Designing a minibinder against a Pseudomonadota carrier domain

A serine at the start of a helix, in the motif where carrier domains typically hold their phosphopantetheine arm, marks this site on a carrier domain-containing protein from Pseudomonadota. Every structure and binding outcome described here is a computational prediction, not a measurement.

Target sequence: MNENTVGTHTIDEIILIISEVLQLSDRVRQRMTAETQLLGAVPEFDSMAVVSVITALEEHYGFVIDDDEVEASTFETVGSLVDFVNGKLL

Starting binder, 91 residues: DEDEDEKIERIIARVRERAREIIRRFLAEARRAGAGGGLSEEERESIYRRFRSSLRKILSENGIDDARKIYKAEVVVALLARRAIRRLERA

Predicted complex (target, then binder):
């Protein structure tokens, strides 16, 4: 079970998850912010990577994500993904 | 542009409605080959690629070539396939 509560360090956790799934360098990871674009901007972030990120989020936070809860816009930026995860944790 | 988005949504909806049947057939084929009760990660990836290729072909045949729209549709279909696989493996 994730020991972090809602709202604490969520963006840092999500950046780490994305970086691990896509095997991004520490330099790229350290530059990421809520405004960092993912879908269509990071070549490694394709439809298969989206599935891997979803799976990693479910395992890390202990929730289930249904296909009707997410849209492609959910993955436009780091911030949009953080917002989605925060909504699931409330 | 709106007409194109409607075509894409109808194609996605059709895939959603048929996803359970398509995945059940893939699972049956895997089980006949002796794969056991579920799909390996490699088999799941193969299914995802097949859905992606089929989606790209259908979109192209309907004159849809906007890369961003195609990529968004691919994400939606991949998520639909993922959920269908997990539901059918649990059933």
């Amino acid at each position: 079970m994730n020991e972090n509560t809602v709202g604490t360090h969520t963006i840092d956790e999500i950046i780490l998850i994305i970086s691990e799934v896509l095997q991004l360098s520490d330099r790229v990871r350290q530059r990421m912010t809520a405004e960092t674009q993912l879908l269509g901007a990071v070549p490694e972030f394709d439809s298969m990577a989206v599935v891997s990120v979803i799976t990693a989020l479910e395992e890390h936070y202990g929730f289930v994500i249904d296909d009707d809860e997410v849209e492609a816009s959910t993955f436009e930026t780091v911030g949009s993904l953080v917002d989605f995860v925060n909504g699931k944790l409330l | 542009d709106e007409d194109e988005d409607e075509k894409i949504e109808r194609i996605i909806a059709r895939v959603r409605e048929r996803a359970r049947e398509i995945i059940r057939r893939f699972l049956a084929e895997a089980r006949r080959a002796g794969a056991g009760g579920g799909l390996s990660e490699e088999e799941r990836e193969s299914i995802y690629r097949r859905f992606r290729s089929s989606l790209r072909k259908i979109l192209s045949e309907n004159g849809i070539d906007d890369a961003r729209k195609i990529y968004k549709a691919e994400v939606v279909v991949a998520l639909l396939a993922r959920r269908a696989i997990r539901r059918l493996e649990r059933a």

The serine is target S47. The binder starts with helix 2 against target M48 and helix 3 running from target L39 and D46, past V50 and V51, to E58 and D67. All substitutions are in the binder, and each design is compared with the working design, the best so far.

Design 1. E45N/A78L strengthens the modelled interaction and becomes the working design. On helix 3, A78 only grazed target S47 and V51, whereas leucine packs against S47 and M48, plausibly filling spare room. N45 keeps the glutamate's contact with target M48, and binder R49 and E74 join the interface. Neither substitution is tested alone.

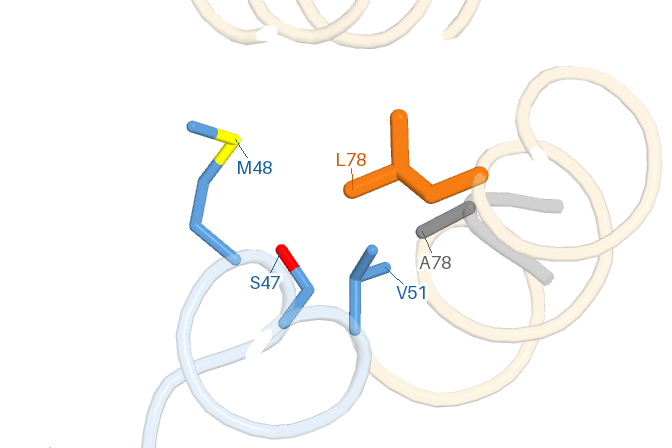
A78L beside target S47, M48 and V51, with the old side chain gray, the new one orange and target residues blue. The close-ups each come from a single predicted structure, whose polar contacts are dashed; a bond that most other predictions lack is treated as absent in the text.

Design 2. With R49L/L78E/R82L, the modelled interaction is far weaker, and no reliable pose emerges. Previously, binder R49 and L78 lay against target M48, while R82 formed a salt bridge with target E58. Putting a carboxylate into a largely nonpolar contact and removing a charge pair could both hurt.

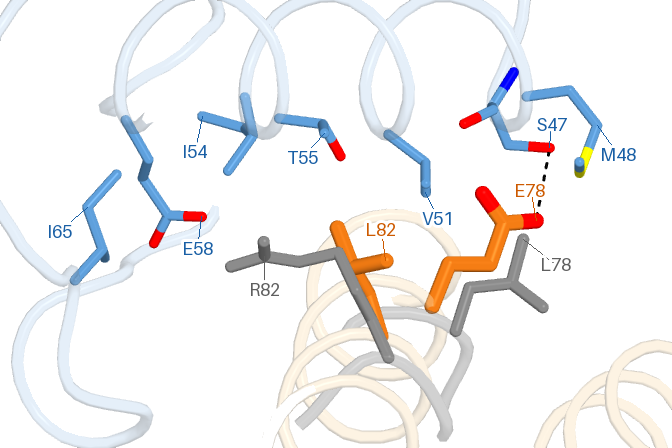
R82L and L78E with target S47, M48, V51, I54, T55, E58 and I65.

Design 3. E42A/R68P leaves the modelled interaction essentially unchanged and is not kept. Binder position 42 has no stable contact either way, and proline gives up only R68's glancing touch on target L39.

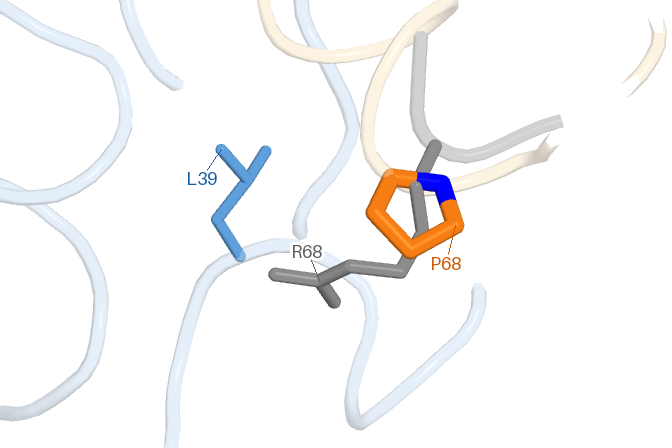
R68P near target L39.

Design 4. The modelled interaction weakens with R52Y/R68M. On helix 2, R52 paired with target D46 and packed against M48; tyrosine merely brushes S47, and binder N45 and Y48 also lose contacts. M68 gains packing on target L39, apparently too little to compensate.

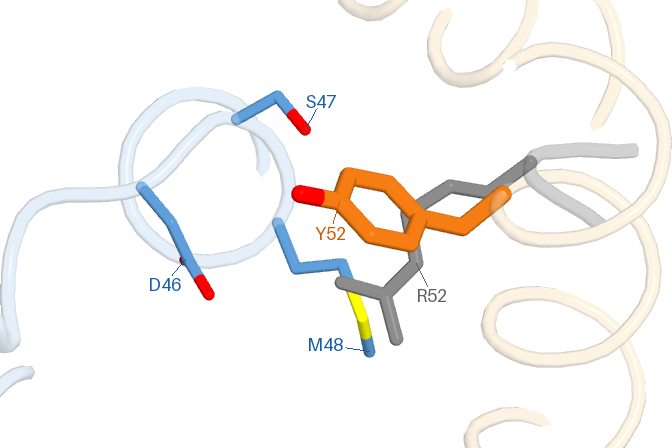
R52Y with target D46, S47 and M48.

Design 5. K72P/E74K makes the modelled interaction much weaker, leaving the binder's placement uncertain. Binder K72 had rested on target A72, and E74 had hydrogen-bonded to target S47. Proline may distort helix 3, and lysine cannot accept a hydrogen bond as glutamate does.

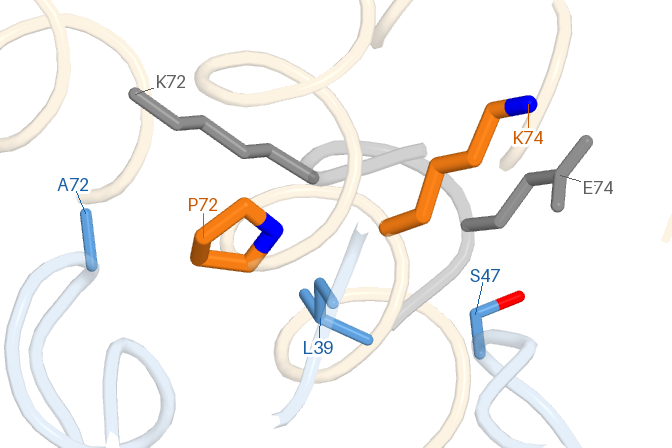
K72P and E74K with target L39, S47 and A72.

Design 6. I23A/V76I gives a stronger modelled interaction and is carried forward. Position 23, on helix 1, stays out of the interface, and I76 only just reaches target D67. Binder R82 gains a hydrogen bond to target T55, but these small differences do not clearly explain the improvement.

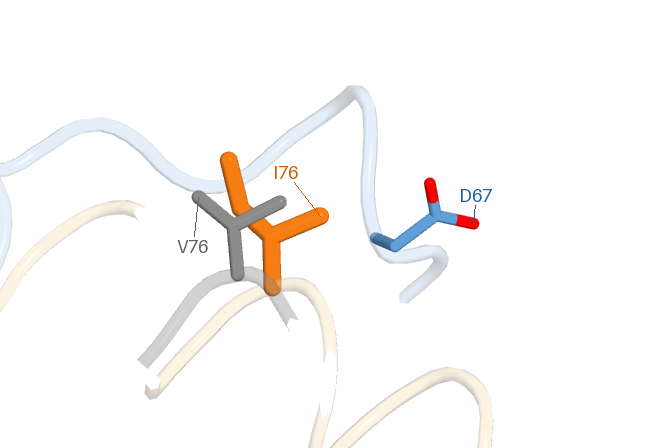
V76I near target D67.

Design 7. Under R52I/R82Y, the modelled interaction weakens sharply. Isoleucine loses the salt bridge to target D46, and tyrosine trades R82's bonds to target T55 and E58 for a neutral hydrogen bond to E58. Binder R16 also loses target D67. The acidic surface probably misses these positive partners.

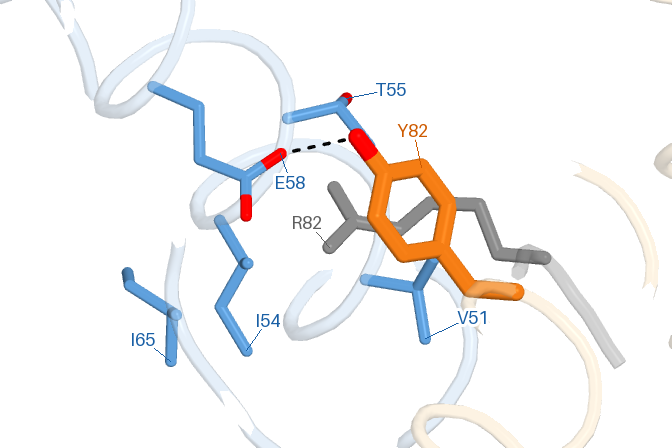
R82Y with target V51, I54, T55, E58 and I65.

Design 8. R52Y/E74Y also yields a far weaker modelled interaction. Y52 makes no lasting contact, Y74 lies against target S47 without the glutamate's hydrogen bond, and binder R49 leaves target M48. The drop exceeds that in design 4, which hints that E74 matters, though the backgrounds differ.

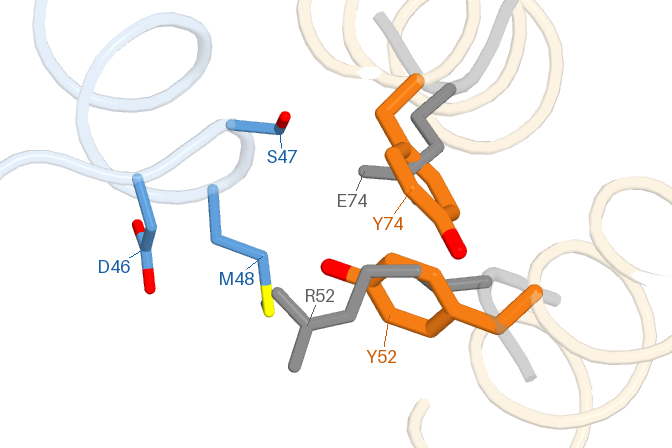
R52Y and E74Y with target D46, S47 and M48.

Design 9. For R52M/K72Q, the modelled interaction is much weaker. Methionine preserves the packing on target M48, glutamine preserves that on target A72, and binder R68 gains a salt bridge to target E76. The evident loss is the pairing with target D46, suggesting that position 52 needs charge as well as length.

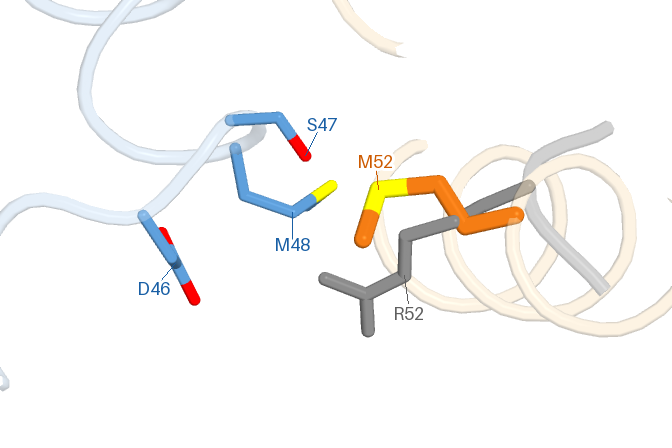
R52M with target D46, S47 and M48.

Design 10. R49Y/R52I/R82V greatly weakens the modelled interaction. Y49 has less contact with target M48 than arginine had, and the salt bridges to target D46 and E58 from positions 52 and 82 disappear. V82 packs on target V51, but nonpolar contact seems a poor exchange.

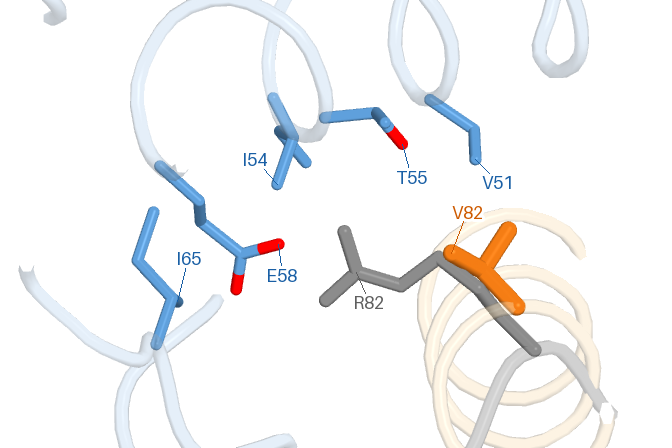
R82V with target V51, I54, T55, E58 and I65.

Design 11. A weaker modelled interaction follows L78Q/R83K. Glutamine adds a hydrogen bond to target S47 but loses leucine's packing on V51. K83 keeps the salt bridge to target D67 and adds one to D66, so the polar residue at 78 is the likelier cause.

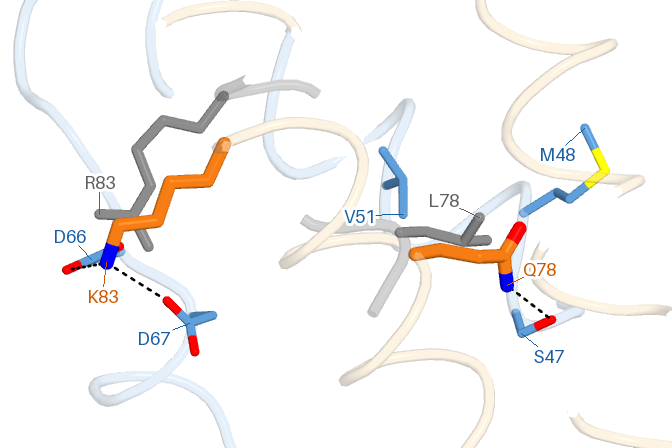
L78Q and R83K with target S47, M48, V51, D66 and D67.

Design 12. R68M/I76H/R82H weakens the modelled interaction. M68 settles against target L39, while H76 loses the faint contact with D67. H82 packs on target V51 and hydrogen-bonds to E58, but a short, mostly neutral histidine probably cannot replace arginine's salt bridge.

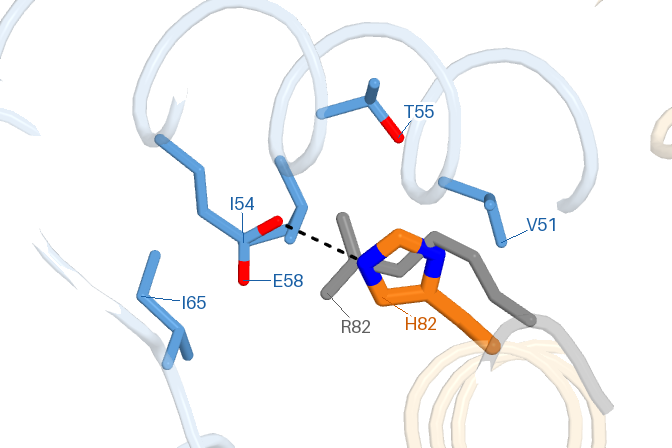
R82H with target V51, I54, T55, E58 and I65.

Design 13. With L80D/R82Y, the modelled interaction gets weaker. L80 lay against target D67, which aspartate no longer contacts and may repel. Y82 packs on target T55 without pairing with E58. Binder L79 loses target D67 and V70, and new contacts around binder positions 68 to 72 do not offset the losses.

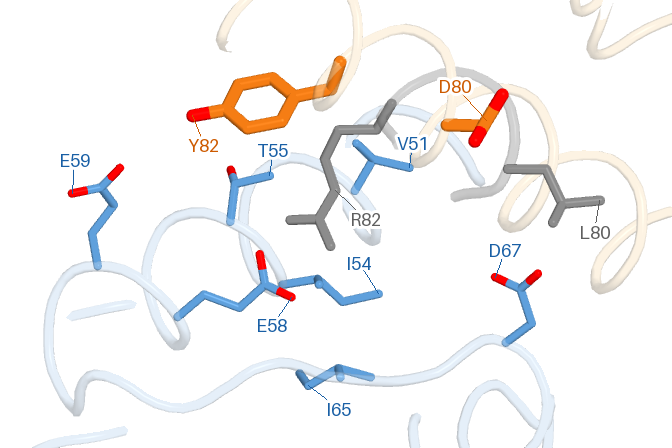
R82Y and L80D with target V51, I54, T55, E58, E59, I65 and D67.

Design 14. Y48L/L78A leaves the modelled interaction far weaker. Binder L48 packs on target M48 and V51 more than tyrosine did, but A78 loses both, retaining only S47. Binder E74's hydrogen bond goes too. Together with design 1, this suggests that position 78 needs nonpolar bulk.

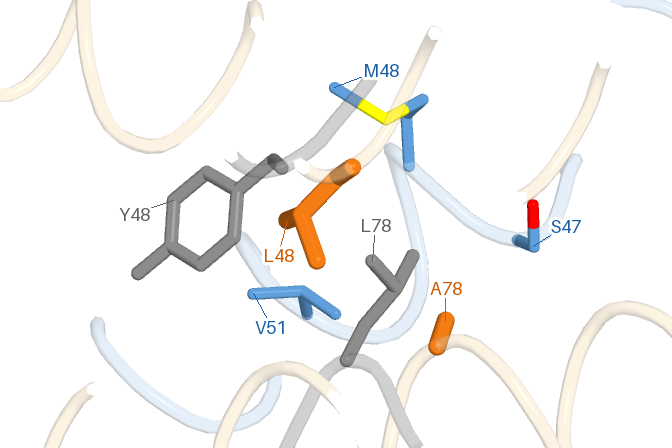
L78A and Y48L with target S47, M48 and V51.

Design 15. The modelled interaction weakens greatly with R68Q/L80Y/R82M. Q68 stays peripheral, and binder positions 79 and 80 both lose target D67. Methionine only skims target V51 and T55; although long and flexible, it has no charge to offer E58.

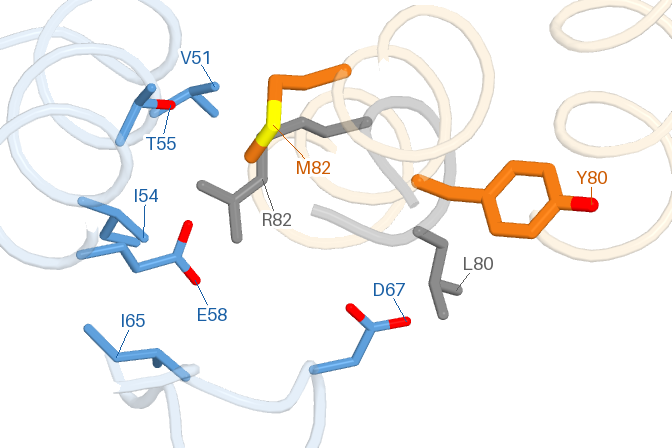
R82M and L80Y with target V51, I54, T55, E58, I65 and D67.

Design 16. R16Q/Y71F/R83K makes no appreciable difference to the modelled interaction and is set aside. Phenylalanine keeps tyrosine's packing on target L39, D46, S47 and V50 without its hydrogen bond to the F45 backbone. Positions 16 and 83 lose their salt bridges to target D67. These polar links appear dispensable, though binder R68's new pairing with target E76 may compensate.

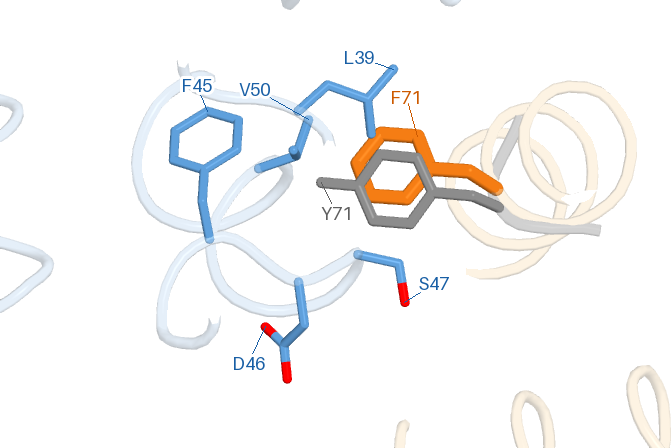
Y71F with target L39, F45, D46, S47 and V50.

Design 17. D1S/G34S/Y71L strengthens the modelled interaction and becomes the working design. Both serines lie in loops with no stable target contact. L71 keeps target L39, D46 and S47 but gives up V50 and the F45 hydrogen bond. Binder V75 now reaches target L39, and R68 pairs with target E76. A smaller side chain may seat helix 3 better, though the serines could contribute indirectly.

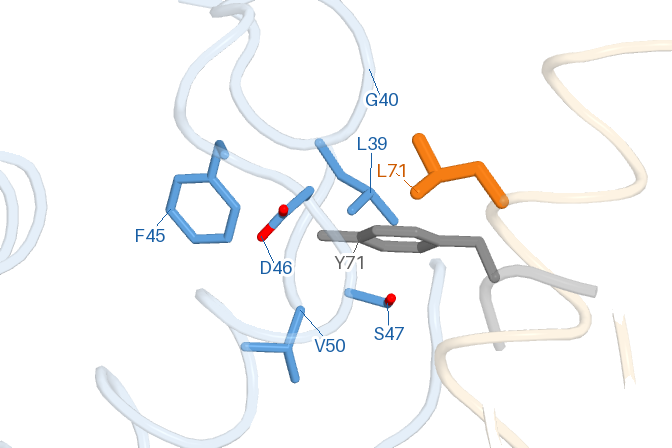
Y71L with target L39, G40, F45, D46, S47 and V50.

Design 18. E74I/R82V/R86L produces a much weaker modelled interaction, with no trustworthy pose. Binder E74 had hydrogen-bonded to target S47, and both arginines had paired with target E58. Nonpolar side chains can make none of these bonds, a likely reason for the decline.

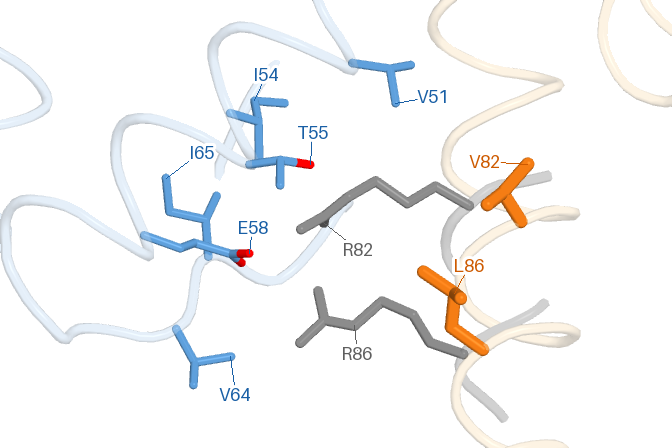
R82V and R86L, overlaid on the earlier design's pose, with target V51, I54, T55, E58, V64 and I65.

The best overall is design 17, which carries D1S/I23A/G34S/E45N/Y71L/V76I/A78L. Its modelled interaction is far stronger than the starting binder's, and its interface is predicted with confidence.

Final sequence: SEDEDEKIERIIARVRERAREIARRFLAEARRASAGGGLSEEERNSIYRRFRSSLRKILSENGIDDARKILKAEVIVLLLARRAIRRLERA

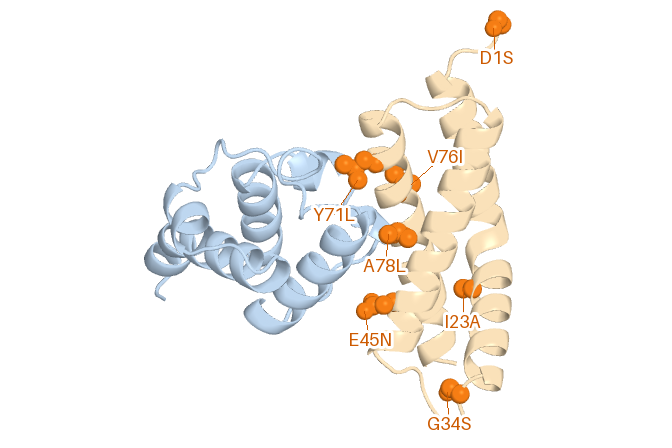
The final complex, with the target pale blue, the binder pale orange and side chains that differ from the start as orange spheres.

The predictions favor a nonpolar core flanked by positive charge, although every design combines substitutions, so individual roles are inferred. Binder L71, V75, L78 and L79 cover target L39, S47, M48, V50, V51 and V70, while binder N45, Y48 and R49 surround target M48. Leucine suits positions 71 and 78, and glutamate at 74 supplies a hydrogen bond to target S47.

At the edges, the predictions favor arginine at binder 52 for target D46, and at 82, alongside R86, for target E58; every design replacing R52 or R82 has a weaker modelled interaction. Binder positions 16, 68 and 83 look more tolerant. The changes to avoid are neutral residues at 52 or 82, small or polar ones at 78, loss of the glutamate at 74, and probably proline at 72 or an acid facing target D67.